Target, a GNAT family N-acetyltransferase from Nocardioidaceae: MSTRLATGADLPTLASVLGEAFADYPWTRWTLPGDGRLARLTEIQGVYLAHAAAHGGRVWTTPELDAVAVLIPTSLPDPSPEVGERIVALHGDGWQRLVEHEVAIGPRRPEADWLLATVGVDPAQQGRGLGTTVLEAALADLGDARVLLETSSEANVRLYERLGFRVVEQVESAGPDVWIMLR

Starting binder, a nanobody (VHH): QVQLQESGGGLVQAGGSLRVSCAASGRTDGISGIAWFRQAPGKEREFLAAMSWTGNTNYGDSVRGRFTISRDYAKNSVDLQLDGLRPEDTAVYYCAAFRLRFSNGFFGFKLYWGQGTQVTVSS

A model of the two together, with the target as the first chain:
């Protein structure tokens, strides 16, 4: 299987892949209550991908656009206030949960050079090793650099452990548990 | 960087009311809103309420119906009206400015804290 960096033209399709991949994810169920959740999630992922691609993030995908991994430098600039207002609006009644989450997890984050920011596979294409393929591409040639991730999926913890990550903390909160992992 | 000034704390009898205010100054570009928290001695900081700059509000379960968050445009502050106060509401009340930040897998927030204002409710 081959991989490549995404182009700007790829990003809407990849946002849809991430929207579908995270539709039932504990974090998104907790933070995105209300109607139209898939459409709102897809737009959030589109904003996320566009920001990453514009500011030094690496968006890895397959030729078929059926898997995506995003690696970003921890120095990547924060989004603008206008994007912030849009993201608050897209979360509806769930946006305060983002604030509560930061209170719980922010002090516990270790320092790192990179974030493995998101990984998603088209649900119709799962079980074909596509997630591992884009992850291996994203993690290649990083040397001694520290890579941080956070996941609310216990199943994914084992995948990341096979890729060299270790759990540094499991954080309980009002929402889903979060595993902080470092490579 | 944003600077926050809380005011309005003090001593009040049980059943009484108090209004705490949070004024933001300095570098306010990038701030998405203001949240209120409190911390009683020996306890973790507890979320009370938040207001985005677009006016969306949310409340913590423990204070829903008793506390009201509002914006005072004349004072350029975000206020928390504390009604029906009880001795267990005694705490340092903190405001925090929050801004959107790029985070793992999704967006998150960074918090900038004020110095706090003491609210003491006597029996």
């Amino acid at each position: 299987m081959s991989t490549r960096l995404a182009t700007g033209a790829d990003l809407p399709t990849l946002a849809s892949v991430l929207g579908e991949a995270f539709a039932d994810y504990p974090w998104t169920r907790w933070t995105l209550p209300g109607d139209g959740r898939l459409a709102r999630l897809t737009e959030i992922q589109g904003v996320y991908l566009a920001h990453a691609a514009a500011h030094g993030g690496r968006v890895w995908t397959t030729p078929e656009l059926d898997a995506v991994a995003v690696l970003i430098p921890t120095s990547l600039p924060d989004p603008s206030p206008e994007v912030g207002e849009r993201i608050v609006a897209l979360h509806g009644d769930g946006w305060q949960r983002l604030v509560e989450h930061e209170v719980a997890i922010g002090p516990r984050r270790p320092e790192a050079d990179w974030l493995l920011a998101t990984v998603g596979v088209d649900p119709a294409q799962q079980g074909r090793g596509l997630g591992t393929t884009v992850l291996e591409a994203a993690l290649a040639d990083l040397g001694d650099a520290r890579v941080l991730l956070e996941t609310s999926s216990e199943a994914n913890v084992r995948l990341y452990e096979r890729l060299g990550f270790r759990v540094v903390e499991q954080v309980e909160s009002a929402g889903p548990d979060v595993w902080i992992m470092l490579r | 960087q944003v600077q926050l000034q809380e005011s309005g704390g003090g001593l009040v009898q049980a059943g009484g009311s108090l209004r705490v205010s949070c004024a933001a100054s300095g570098r306010t570009d990038g701030i998405s809103g203001i949240a209120w928290f409190r911390q009683a001695p020996g306890k973790e900081r507890e979320f009370l309420a938040a207001m985005s700059w677009t006016g969306n509000t949310n409340y913590g379960d423990s204070v829903r119906g008793r506390f009201t968050i509002s914006r005072d445009y004349a004072k350029n502050s975000v206020d928390l009206q504390l009604d029906g106060l009880r001795p267990e509401d005694t705490a340092v009340y903190y405001c925090a400015a929050f801004r959107l930040r790029f985070s793992n897998g999704f967006f998150g927030f960074k918090l900038y804290w004020g110095q706090g204002t003491q609210v003491t409710v006597s029996s």

The site spanned several target helices and neighbouring strands. The binder's CDR3 reached among target W27, Y48, I87 and E150, while CDR2 and the framework covered target W95, V99 and V103. Numbering is sequential along each chain, not by an antibody scheme. All structures and outcomes were computed, and none was measured.

## Mutant 1: D29L/G30Y

D29L/G30Y left predicted binding about the same, and the starting design remained the parent, the design on which further edits were made. Both CDR1 positions only grazed target P81 before and after, suggesting that they were too peripheral to matter.

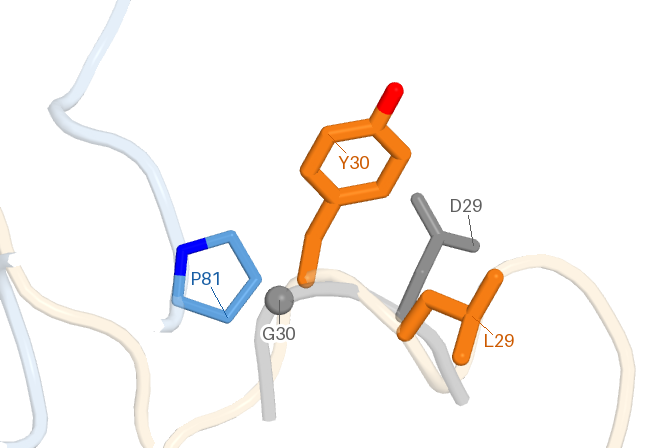
D29L/G30Y beside target P81, with old side chains gray, new ones orange and target residues blue. Only one of the repeated predictions is pictured each time, with dashes for its possible hydrogen bonds; a bond that most other predictions lack is treated as absent in the text.

## Mutant 2: S52F/F107E

The predicted effect of S52F/F107E was negative, and the pair was dropped. Binder F52 added contact with target V88. Binder F107 had packed against target I44, V47, Y48, P79 and I87, whereas E107 met target L98 and hydrogen-bonded to W27. A carboxylate probably suited these nonpolar surroundings poorly.

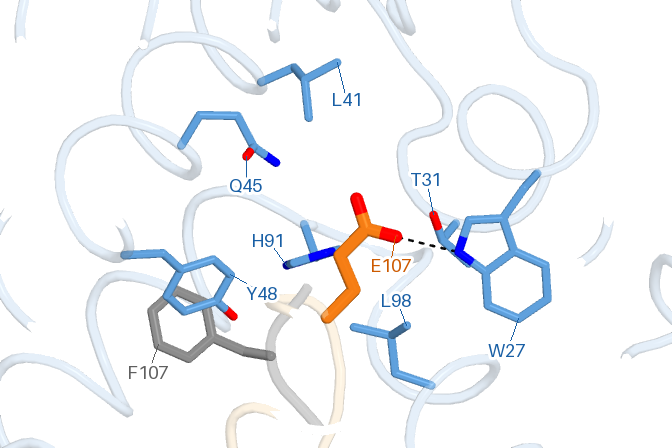
F107E among target W27, Y48 and L98.

## Mutant 3: S52M/F98V

S52M/F98V made little difference to the modelled interaction and was not kept. Binder M52 reached target V88 as well as W95, while the shorter V98 lost target W95 and scarcely reached V99. Gain and loss may have cancelled.

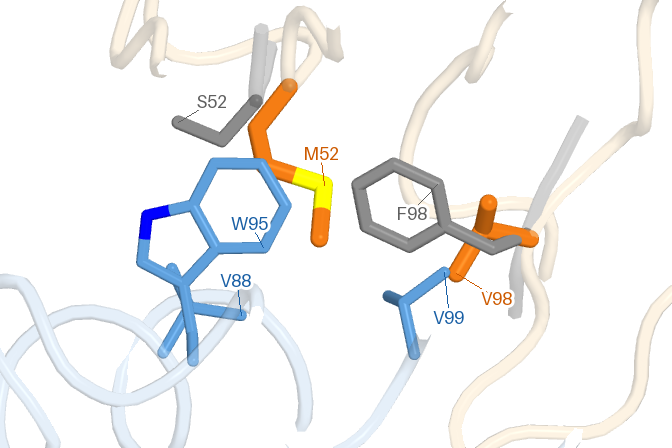
S52M/F98V with target V88, W95 and V99.

## Mutant 4: N58A/N104S/G105H

Predicted binding was stronger with N58A/N104S/G105H, which became the parent. Binder G105 had made backbone hydrogen bonds to target Q45, Y48 and A117. H105 instead hydrogen-bonded to target Y25 and S152 and lay against W27, E150, T151 and V178, a mixed surface that plausibly suits a polar ring. Binder S104 bonded to the target backbone at L116 and E150, and binder A58 kept target Q96 but lost W95. No edit's contribution was isolated.

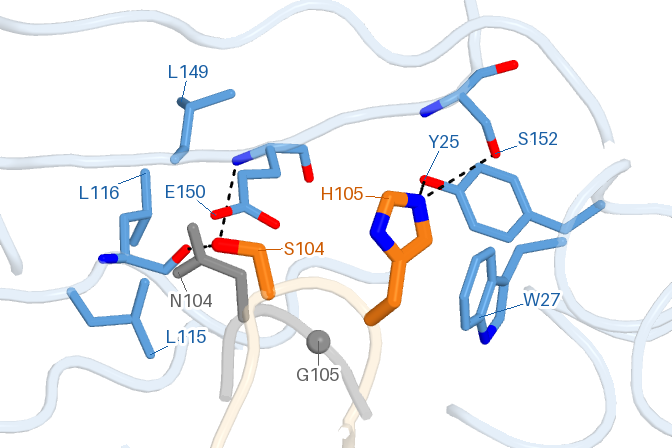
N104S/G105H among target Y25, W27, L116, E150 and S152.

## Mutant 5: G30F/R99K/L100N

G30F/R99K/L100N was predicted to weaken binding and was discarded. Binder F30 settled against target P81, and binder K99 preserved the salt bridge to target D78. Binder L100 had covered target P79, V83, G84 and I87, but N100 retained only G84, making lost hydrophobic packing the likeliest cause.

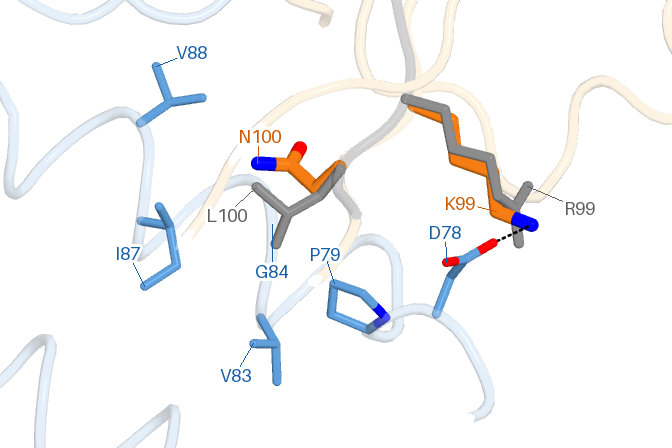
R99K/L100N near target D78, P79, V83, G84 and I87.

## Mutant 6: S103N/F106P

The modelled interaction got weaker with S103N/F106P, so the parent stood. Binder N103 kept the backbone hydrogen bond to target Y48. Proline at binder 106 exchanged target F22, W27, T28, Q45 and T118 for I44 and Y48. Its binder neighbours S104 and H105 lost bonds to target L116 and Y25, respectively, suggesting that the rigid proline distorted the loop.

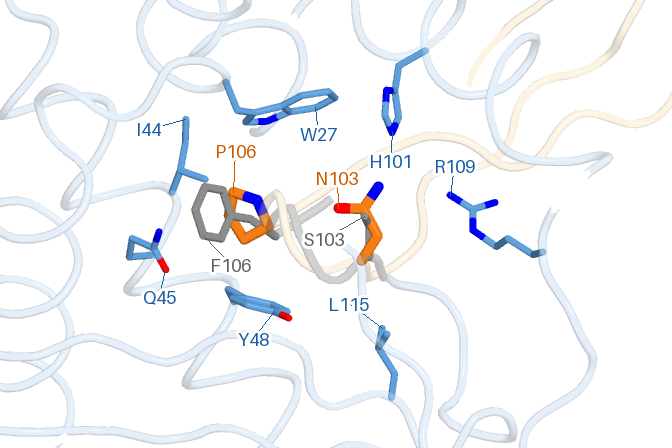
S103N/F106P with target W27, I44, Q45 and Y48.

## Mutant 7: G30F/A50W/F98Y

G30F/A50W/F98Y was expected to be a much weaker binder and was dropped. Binder W50 met target V88 rather than W95, binder Y98 lost target W95 and V99, and binder F30 made no lasting contact. The added bulk at 50 and 98 may have disrupted the fit around target W95.

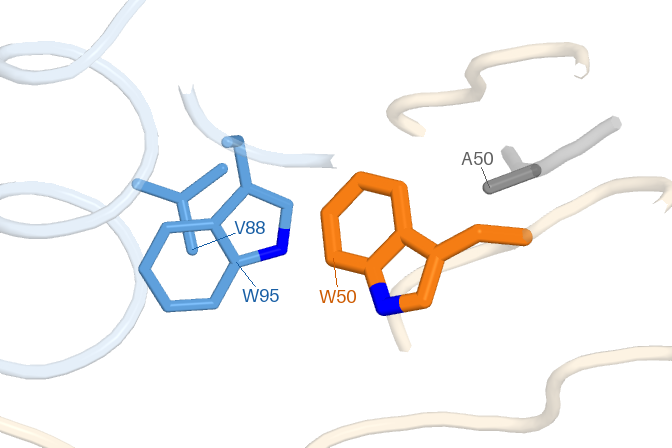
A50W beside target V88 and W95.

## Mutant 8: S52T/F102L

S52T/F102L had a positive predicted effect and was carried forward. Binder T52, one methyl group larger than serine, turned glancing contacts with target V88 and W95 into packing. Binder L102 kept target Y48, H51, I72, L76 and P79 and added A52. Either edit could have improved the nonpolar fit.

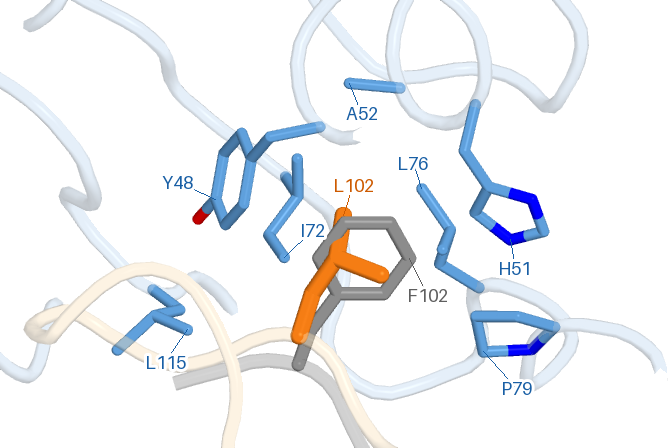
F102L among target Y48, H51, A52, I72, L76 and P79.

## Mutant 9: S103G/F106G

Predicted binding hardly changed with S103G/F106G, and the parent was retained. Binder G103 still bonded to target Y48, but removing the ring at binder 106 gave up target F22, Y25, W27, L41 and Q45. A new backbone hydrogen bond between binder S104 and target T118 may have compensated.

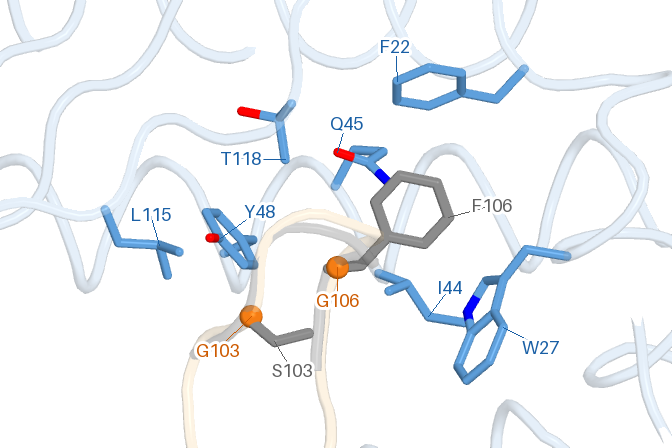
S103G/F106G near target F22, W27, Y48 and T118.

## Mutant 10: R101K/K110R

R101K/K110R was predicted to be neutral and was not adopted. Binder K101 formed a salt bridge with target E102 but stayed near the like-charged R109, while binder R110 maintained the bridge to target D78. Both edits conserved charge, which probably limited their effect.

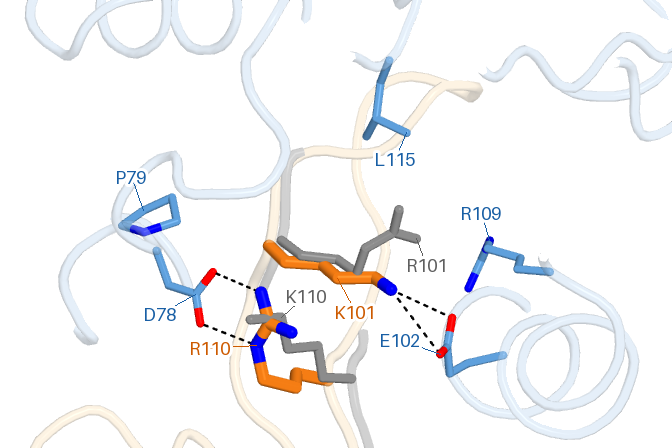
R101K/K110R with target D78, E102 and R109.

## Mutant 11: T54G/F98L

T54G/F98L was predicted to strengthen binding and became the parent. Binder T54 had rested against target E85, which now hydrogen-bonded to binder N56 and the backbones of W53 and G54. Glycine may have let CDR2 approach the carboxylate more closely. Binder L98 kept the packing on target W95 and V99, and could also have contributed.

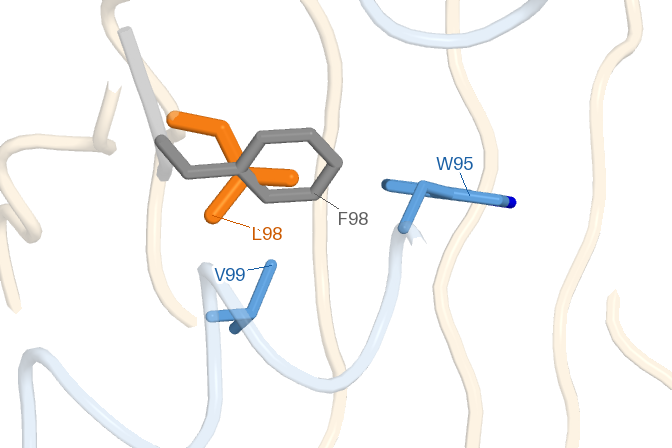
F98L beside target W95 and V99.

## Mutant 12: S103G/F106G

Repeated on the new parent, S103G/F106G left the modelled interaction essentially unchanged and was set aside. Binder position 106 lost target F22, W27, L41 and Q45, while binder S104 again gained a backbone bond to target T118. The aromatic ring appeared dispensable, at least alongside G103.

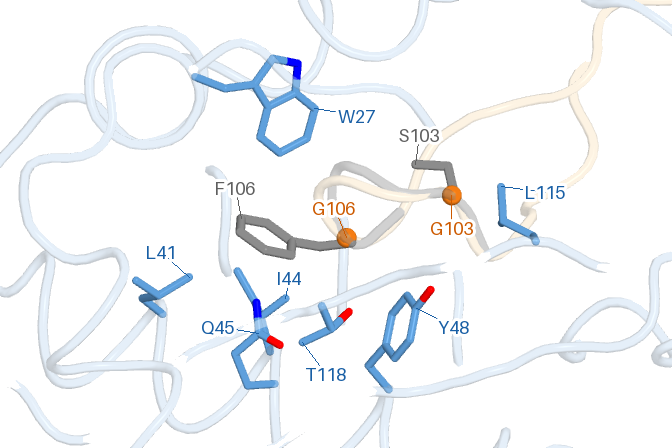
S103G/F106G near target W27, L41, Q45, Y48 and T118.

## Mutant 13: L98H/R99N/L102G

Predicted binding was far weaker for L98H/R99N/L102G, which was discarded. Binder G102 gave up the pocket formed by target Y48, H51, A52, I72, L76 and P79. Binder H98 lost target V99, binder N99 lost the bridge to target D78, and the nanobody shifted on the target. Emptying the pocket probably mattered, although it was not tested alone.

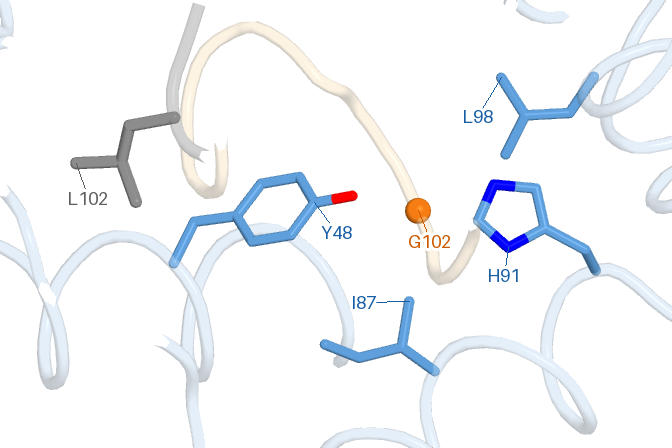
L102G near target Y48, I87, H91 and L98, with the old binder superimposed on the new pose.

## Mutant 14: S103D/F107Y

S103D/F107Y had no clear predicted effect, leaving the parent in place. Binder D103 formed a salt bridge with target R109, perhaps offset by repulsion from target E102 and E150. Binder Y107 preserved aromatic packing on target I44, Y48 and I87, lost V47 and bonded to the Y48 backbone.

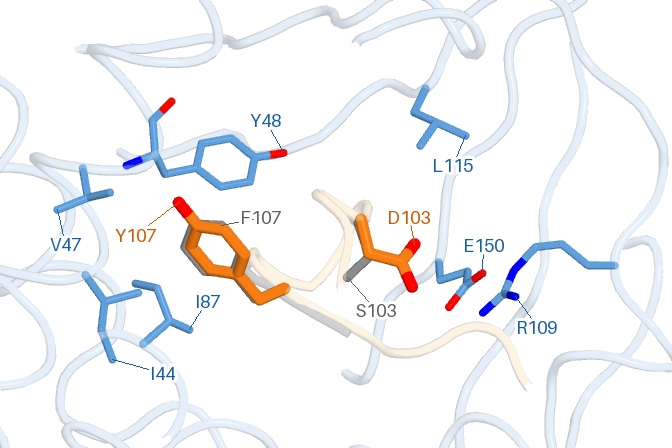
S103D/F107Y among target I44, Y48, I87, R109 and E150.

## Mutant 15: T52L/G54N

With T52L/G54N the modelled interaction got weaker, and neither edit was kept. Binder L52 still touched target V88 and W95, but both edited positions lost their hydrogen bonds to target E85. Binder F37 and F47 also lost target V99, suggesting that the disturbance spread to the framework.

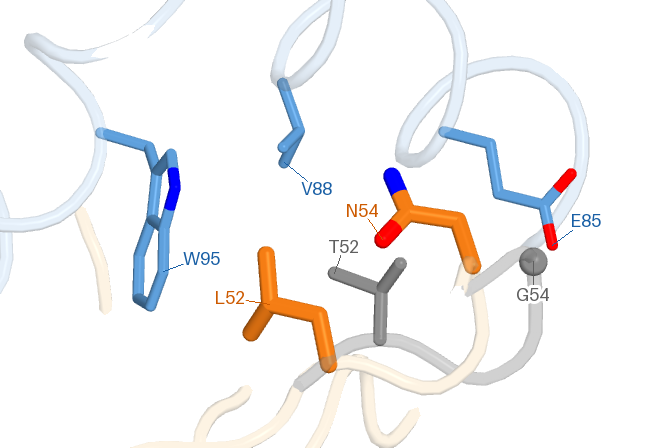
T52L/G54N with target E85, V88 and W95.

## Mutant 16: Y59F/R99W/F106H

Y59F/R99W/F106H was expected to bind about as well as the parent, which was retained. Binder position 59 still only brushed target Q96, and binder H106 lay against target W27 and H101. Binder W99 lost the bridge to target D78, possibly balanced by new hydrogen bonds from binder S103 to target E102 and R109.

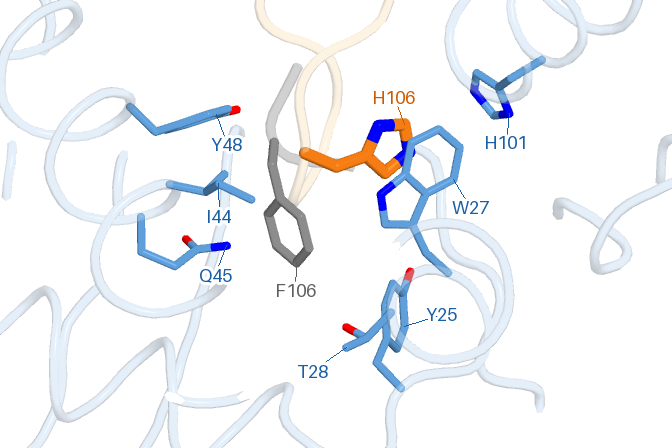
F106H near target W27, Q45 and H101.

## Mutant 17: A50Q/R99L

For A50Q/R99L the predicted effect was negative, so the parent stood. Binder Q50 extended from target W95 to Q96 and V99, while binder L99 lost the bridge to target D78. Because mutant 16 tolerated losing that bridge, crowding or burial of the polar glutamine may have contributed.

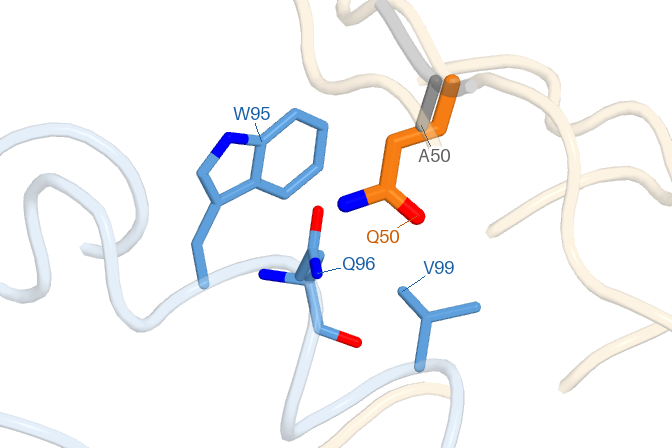
A50Q beside target W95, Q96 and V99.

## Mutant 18: A58V/S103L

A58V/S103L left predicted binding much as it was and was not adopted. Binder V58 added target D93, but binder N56 traded its hydrogen bond from target E85 to W95, and binder T57 lost its own to W95. Binder L103 kept the bond to target Y48, as expected of a backbone contact.

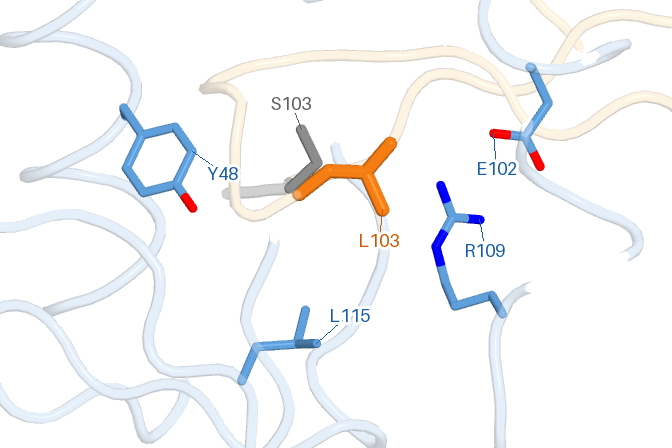
S103L with target Y48, E102, R109 and L115.

## Final design and preferences of the site

Mutant 11 was the best design overall, with far stronger predicted binding than the start. It carried S52T/T54G/N58A/F98L/F102L/N104S/G105H.

Final sequence: QVQLQESGGGLVQAGGSLRVSCAASGRTDGISGIAWFRQAPGKEREFLAAMTWGGNTAYGDSVRGRFTISRDYAKNSVDLQLDGLRPEDTAVYYCAALRLRLSSHFFGFKLYWGQGTQVTVSS

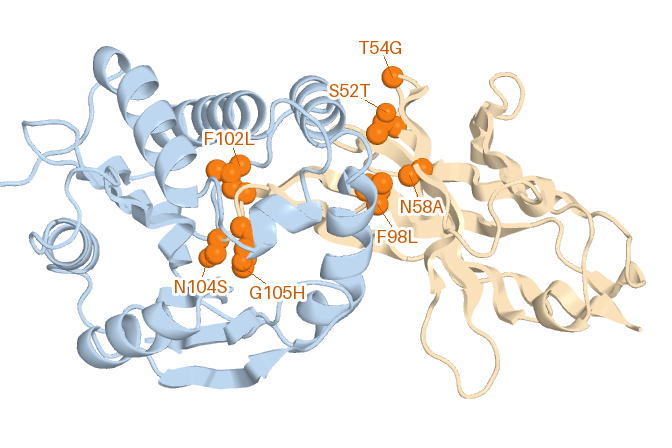
The final complex, with the target pale blue, the binder pale orange and side chains that differ from the start as orange spheres.

The predictions favored hydrophobic CDR3 anchors: binder L100 against target V83 and I87, binder L102 in the pocket by target Y48 and I72, and an aromatic ring at binder 107 against target I44 and Y48. Near target Y25, E150 and S152, they favored the hydrogen-bonding binder pair S104 and H105. Around target W95 and V99, compact binder residues A50, T52, A58 and L98 fared best, supported by framework F37 and F47, with G54 in a loop bonded to target E85. Since edits always came in groups, these individual preferences are inferences.

Binder position 103 accepted varied side chains, and 106 tolerated glycine or histidine. The predictions argued against designs with a larger residue at binder 50, a polar one at 98 or 100, glycine at 102, proline at 106, a negative charge at 107, or the loss of the bonds from 52 and 54 to target E85.